Client: My target is an HPt domain-containing protein from Bacillota, possibly a single domain of it: MGNFKSVFEAYGGDYDVTMSRFMGKETLYMKILGMMFQDENLKKLGTAIEENDLDAAFEAAHTLKGVAGNLGLTPFYDSVCRIVEPIRNREEREDYTQMYQEIQDEFSRVDELWKELSALGN

The site is a mostly helical surface with adjoining loops. My starting design is a 67-residue minibinder: SLSLAEQIRIFGAEPSNRRIAENLLEILEEIERAAAEAVGVSPEEIERLLELLRDTNYAFANGGMND

The two are predicted to dock like this:
Amino acid sequence: MGNFKSVFEAYGGDYDVTMSRFMGKETLYMKILGMMFQDENLKKLGTAIEENDLDAAFEAAHTLKGVAGNLGLTPFYDSVCRIVEPIRNREEREDYTQMYQEIQDEFSRVDELWKELSALGN
Amino acid sequence: SLSLAEQIRIFGAEPSNRRIAENLLEILEEIERAAAEAVGVSPEEIERLLELLRDTNYAFANGGMND
């Protein structure tokens, strides 16, 4: 059982940089992090890739990038960044489904982070 | 110009955004209460909290920072 900083940094985030945005308010950070699990953009990205709708895919991926960046979720943010730039350029690629799977895997790690951080607040 | 509360309510008009918008409004109400009671929060801190909340709503609504 670690503290908030050690758990966040074990995940791969930079606690000092991230928490400076939240003015050191870990409870506020947790409220906003929880909203990611109510957000539908990951599902929208998957649907858009299946339909080869790169306009919709960009909108969803760009949203995920922005939210992930604000929350300092570096591994998840990096996985989203890898798909955003080819989609921005509307590149034809065979590996969008694989990139999406990597994003889903990284989101499951965000879910684990959430559970670990929530356990500290009991 | 639209207030932050109005911006959040517009975002929440879409049913898939409703729970996020309700959470953002709750946070806004807490910030406003702290400002009105002047308890444990400086005016500068209030301004930073409101800007954080504005950026958060913008990210969920529009996909992050404008180009």

Consultant: The structures and outcomes here are all computed predictions, not measurements. Each trial mutates the template, meaning the best binder so far.

Client: Binder Leu52 rests against target Phe22 and Leu28. How do you rate leucine 52 to phenylalanine?

Consultant: Very harmful to predicted binding. No reliable pose emerges, perhaps because the ring is too bulky there.

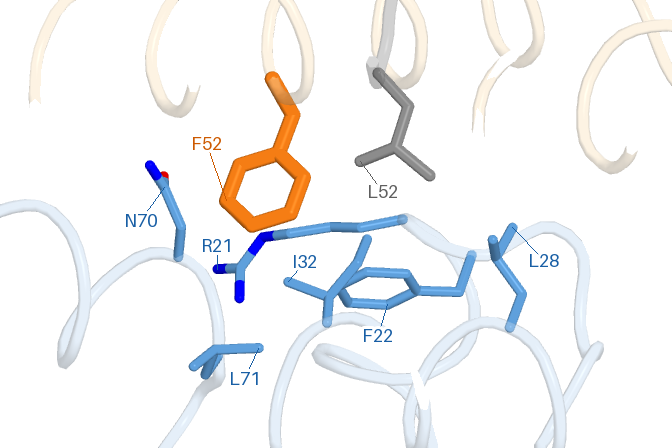
Leucine 52 to phenylalanine, with the old side chain gray, the new one orange, and target residues including Phe22 and Leu28 blue. Throughout, dashed lines are the polar contacts of just the one model drawn; some don't hold up in repeat predictions, and the text doesn't count them.

Client: Binder Ile20 touches target Met35, Gln38 and Asp39, binder Ala59 touches target Val67, and binder Met65 has no steady partner. I can only fund improvements. Does combining isoleucine 20, alanine 59 and methionine 65, each to tyrosine, qualify?

Consultant: It doesn't; predicted binding falls steeply, with no dependable pose. The rings may crowd the interface, but no single mutation can be blamed.

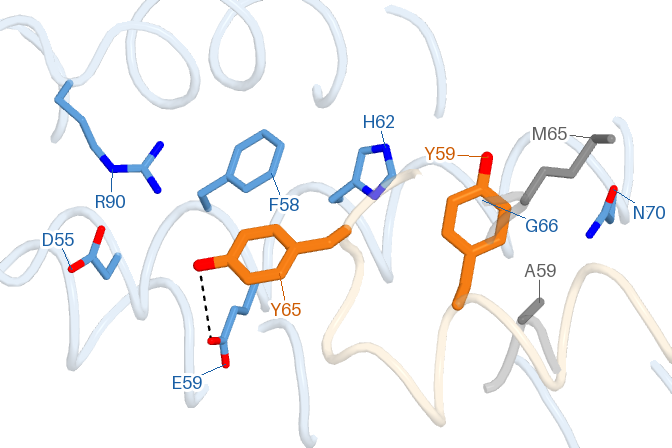
Alanine 59 and methionine 65 to tyrosine, near target His62, Gly66 and Asn70.

Client: Binder Glu30 and Asp67 form salt bridges with target Lys31 and Arg88, respectively, while binder Gly63 grazes target His62 and Thr63. Do glutamate 30 to lysine, glycine 63 to lysine and aspartate 67 to asparagine together hurt?

Consultant: Yes, modelled binding suffers badly and the pose is uncertain. Removing acids that face basic residues is a plausible cause.

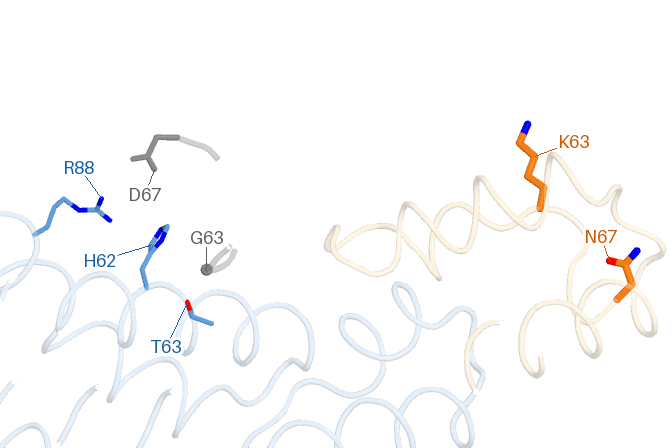
Aspartate 67 to asparagine and glycine 63 to lysine, overlaid on the earlier pose near target His62, Thr63 and Arg88.

Client: Say what glutamate 30 to leucine does alone, at that bridge to target Lys31.

Consultant: It greatly loosens the predicted interaction, leaving no trustworthy pose. Leucine cannot pair with lysine's charge, which suggests the bridge matters.

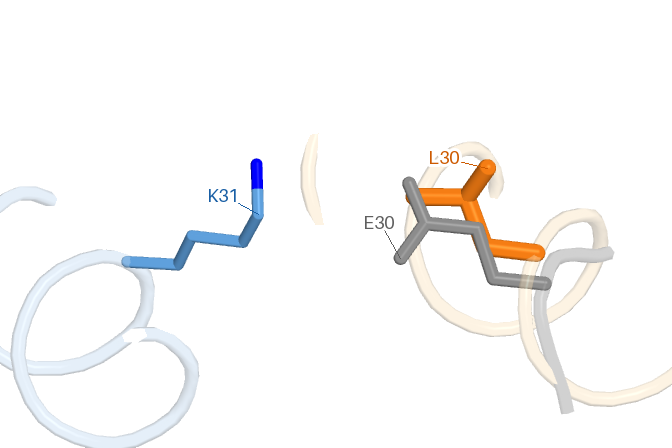
Glutamate 30 to leucine, beside target Lys31.

Client: Binder Leu24 meets target Met35, binder Arg48 meets target Met23, and binder Phe60 meets target Met35, Asp39 and Val67. What happens with leucine 24 to lysine, arginine 48 to lysine and phenylalanine 60 to methionine?

Consultant: Predicted binding drops sharply. The binder sits differently: Lys24 still meets target Met35, but its Lys48 brushes target Arg21 and Asn70, and its Met60 moves to target Glu59. Together, the mutations may disrupt the nonpolar packing around Met35.

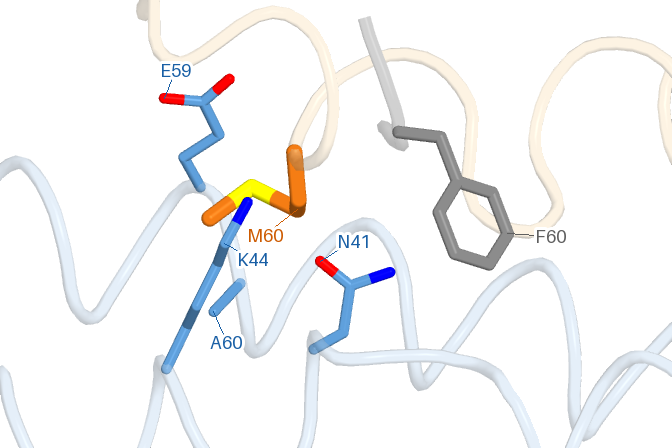
Phenylalanine 60 to methionine near target Lys44 and Glu59, with the old binder overlaid on the new pose.

Client: Binder Leu49 lies against target Met23 and Lys25. Should I expect leucine 49 to methionine to leave binding intact?

Consultant: Expect a large change for the worse. Methionine contacts target Phe22 and Met23 in a shifted pose, and binder Glu45 loses its salt bridge to target Lys25. Leucine's branched shape may help position the helix.

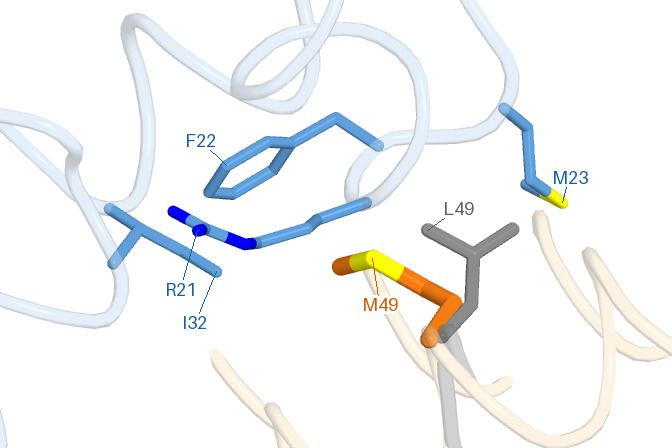
Leucine 49 to methionine near target Phe22 and Met23, with the old binder overlaid on the new pose.

Client: Rate methionine 65 to proline, at that binder loop position without a steady partner.

Consultant: Beneficial, by prediction, so it enters the template. Proline only skims target His62; its ring may help by stiffening the loop.

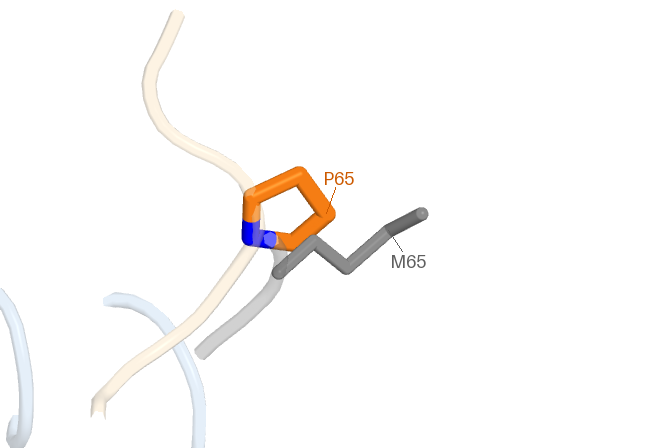
Methionine 65 to proline, with no target residue close enough to draw.

Client: Binder Gly63 now grazes target His62, Thr63 and Gly66. Does glycine 63 to threonine qualify for my budget?

Consultant: It doesn't; predicted binding is about flat, so the template stays. Threonine finds no lasting contact, but binder Asn62 gains hydrogen bonds to target His62, Thr63 and the Glu59 backbone, possibly compensating.

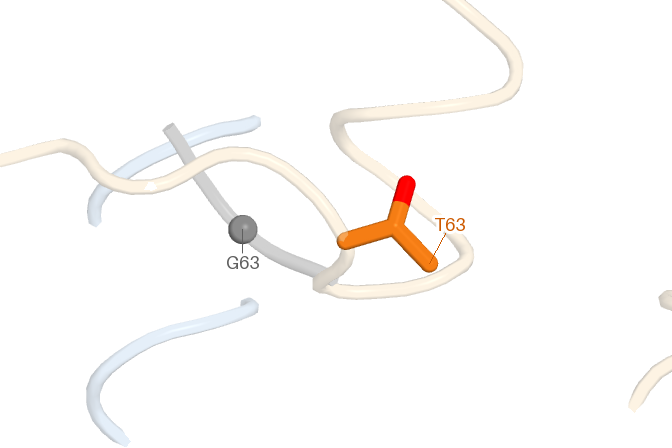
Glycine 63 to threonine, with the old binder overlaid on the new pose and no target residue nearby.

Client: Binder Thr56 touches target Ile32. Does threonine 56 to isoleucine hurt?

Consultant: No, it helps predicted binding and joins the template. Isoleucine keeps target Ile32 and adds Asn70, though binder Leu52 loses target Leu28. A fully nonpolar side chain probably suits Ile32 better than a hydroxyl does.

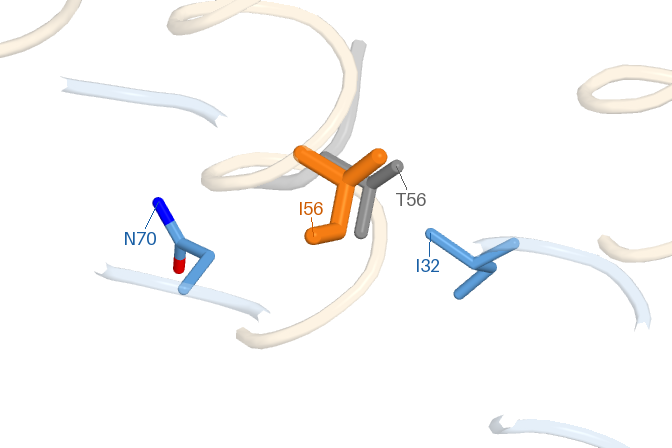
Threonine 56 to isoleucine, beside target Ile32 and Asn70.

Client: Binder Val39, in a loop, has no stable target contact. Say what valine 39 to glutamate does.

Consultant: Nothing notable; the modelled interaction holds. Glutamate finds no partner either, which probably explains it. The template keeps valine.

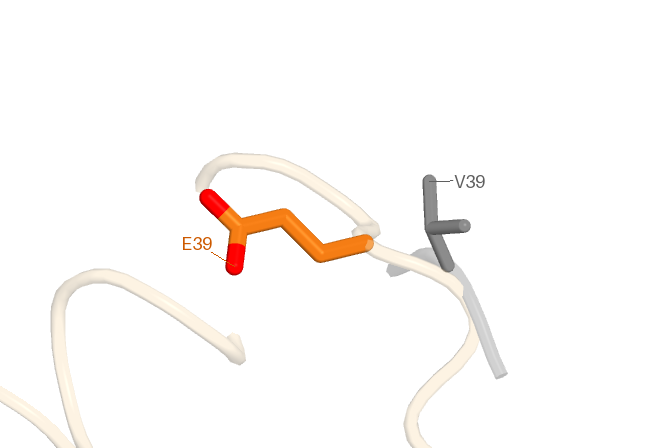
Valine 39 to glutamate, with no target residue within drawing range.

Client: Binder Leu52 still rests on target Phe22. What happens with leucine 52 to proline?

Consultant: Computed binding goes far down. Proline retains that contact, but binder Ile20 loses target Met35 and binder Ile27 loses target Leu28, while other contacts form. Proline probably distorts the helix, with effects across the interface.

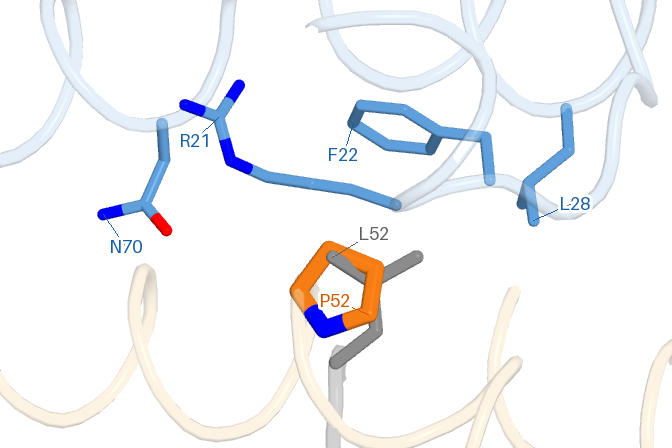
Leucine 52 to proline, near target Phe22 and Leu28.

Client: Binder Leu24 leans on target Met35. Should I expect leucine 24 to tyrosine to change binding?

Consultant: Yes, expect it to be much worse. No convincing pose remains; the space beside Met35 may be too tight for tyrosine.

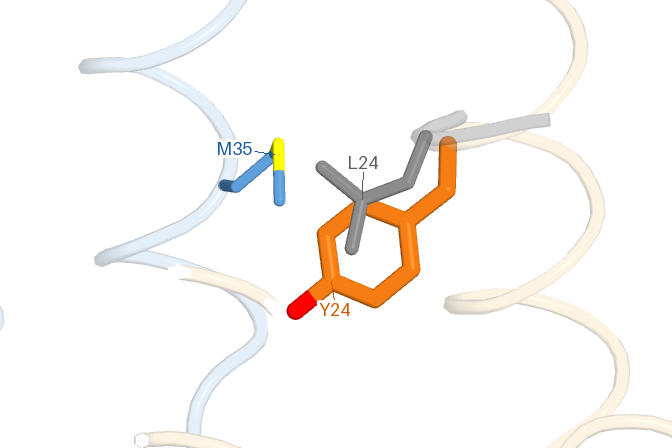
Leucine 24 to tyrosine, beside target Met35.

Client: Rate leucine 52 to glutamate, at the contact with target Phe22.

Consultant: Very harmful in the prediction, with no settled pose. Burying a charge against that ring is probably costly.

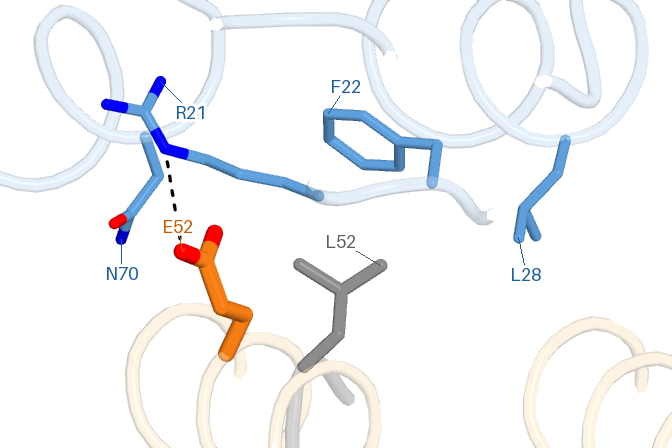
Leucine 52 to glutamate, near target Arg21, Phe22 and Leu28.

Client: Binder Asn23 touches target Met35 and hydrogen-bonds to Gln38. Binder Ala59 meets target Gly66 and Val67, and binder Asn62 brushes target His62 and Thr63. Do asparagine 23 to glutamine, alanine 59 to threonine and asparagine 62 to tyrosine together merit funding?

Consultant: They do; predicted binding goes up, and all enter the template. Threonine keeps alanine's contacts and adds a hydrogen bond to target Asn70, which binder Ile56 no longer touches. Glutamine keeps target Met35, binder Arg19 takes over the bond to target Gln38, and tyrosine's contact remains light. The new hydrogen bonds may help, but no mutation is isolated.

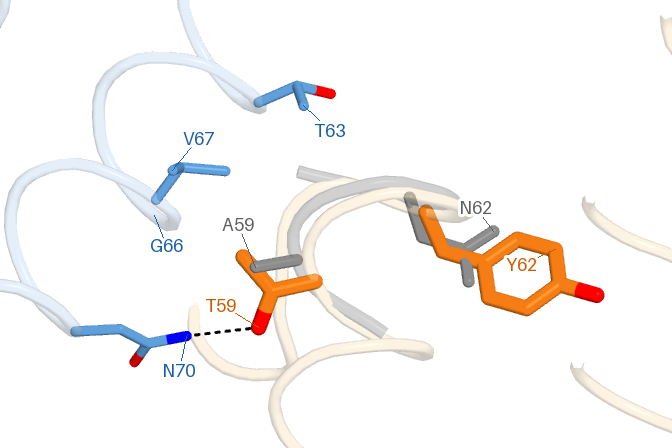
Alanine 59 to threonine and asparagine 62 to tyrosine, near target Thr63, Gly66, Val67 and Asn70.

Client: Binder Glu45 touches target Met23 and bridges to Lys25. Binder Tyr62 skims target His62 and Thr63. Binder Asp67 touches target His62, and its backbone hydrogen-bonds to target Arg88. Do glutamate 45 to aspartate, tyrosine 62 to asparagine and aspartate 67 to asparagine hurt?

Consultant: Yes, predicted binding suffers greatly. The pose shifts, binder Asp45 meets target Arg21 instead, and neither new asparagine holds a contact. Aspartate may be too short to reach Lys25, though the other mutations could contribute.

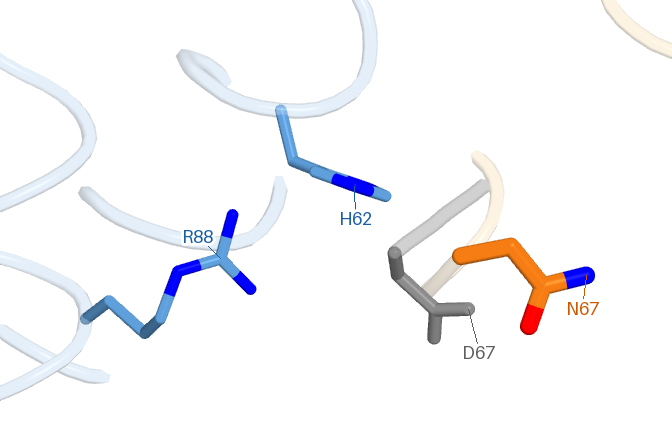
Aspartate 67 to asparagine, near target His62 and Arg88.

Client: Say what leucine 52 to phenylalanine does on this template, where leucine touches target Phe22.

Consultant: Again it greatly loosens the predicted interaction. The ring reaches target Phe22, Ile32, Val67, Asn70 and Leu71, but the binder shifts, and its Ser16, Arg19 and Ile20 lose contacts. The extra bulk seems to displace the neighboring helix.

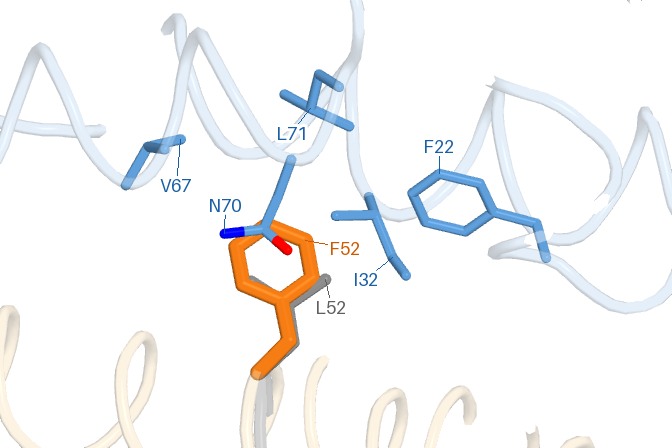
Leucine 52 to phenylalanine near target Phe22, Ile32 and Leu71, with the old binder overlaid on the new pose.

Client: Binder Arg19 bonds to target Gln38, binder Glu45 pairs with target Lys25, and binder Glu45 and Arg48 touch target Met23. What happens with arginine 19 to proline, glutamate 45 to glutamine and arginine 48 to glutamate?

Consultant: Predicted binding goes down. Proline only grazes Gln38, the new glutamine has no steady partner, and the new glutamate keeps Met23. The lost polar pairings may be responsible, although binder Gln23 gains a hydrogen bond to target Gln38.

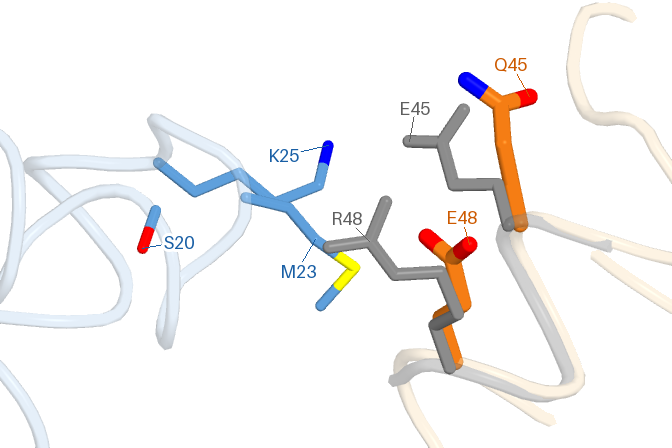
Arginine 48 to glutamate and glutamate 45 to glutamine, near target Ser20, Met23 and Lys25.

Client: The backbone of binder Gly63 now hydrogen-bonds to target His62. Should I expect glycine 63 to leucine to leave binding intact?

Consultant: No, expect it to worsen greatly. That bond disappears and the pose shifts. Since threonine is tolerated on an earlier template, the trouble may be leucine's size or this template's loop geometry.

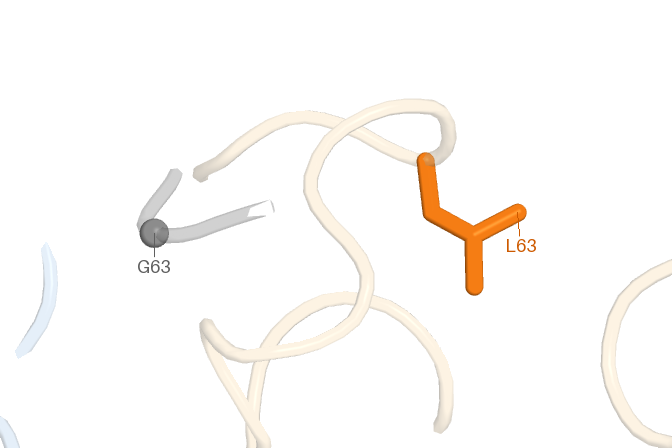
Glycine 63 to leucine, with the old binder overlaid on the new pose and no target residue nearby.

Client: Which design is best overall?

Consultant: The template carrying methionine 65 to proline, threonine 56 to isoleucine, asparagine 23 to glutamine, alanine 59 to threonine and asparagine 62 to tyrosine. Its predicted binding is far better than the starting design's, and its interface is modelled with confidence. Its sequence is: SLSLAEQIRIFGAEPSNRRIAEQLLEILEEIERAAAEAVGVSPEEIERLLELLRDINYTFAYGGPND

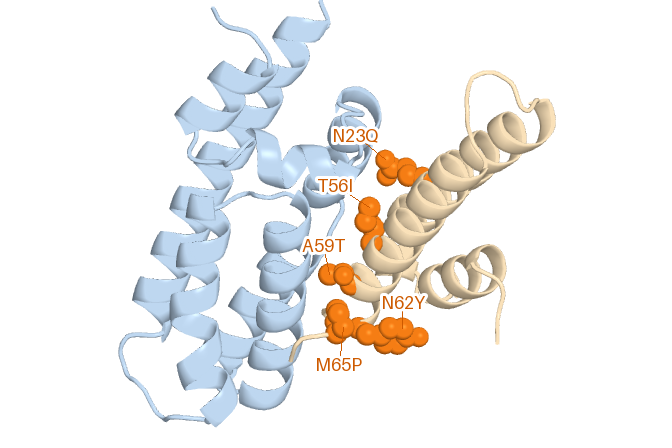
The final complex, with the target pale blue, the binder pale orange and the mutated side chains as orange spheres.

Client: What does this target want from a binder?

Consultant: The predictions favor a closely fitted nonpolar center: binder Ile20, Leu24 and Phe60 around target Met35, binder Leu49 on target Met23, binder Leu52 on target Phe22, and binder Ile56 on target Ile32. Around it, they favor glutamates at binder positions 30 and 45, facing target Lys31 and Lys25, and proline in the binder's loop at 65. Binder Thr59 offers target Asn70 a hydrogen bond. The evidence for positions 20, 45, 59 and 60 comes only from contacts and combined mutations.

They disfavor tyrosine at binder position 24, methionine at 49, leucine at 63, loss of the acid at 30, and phenylalanine, proline or glutamate at 52. Avoid adding local contacts at the cost of shifting the whole binder.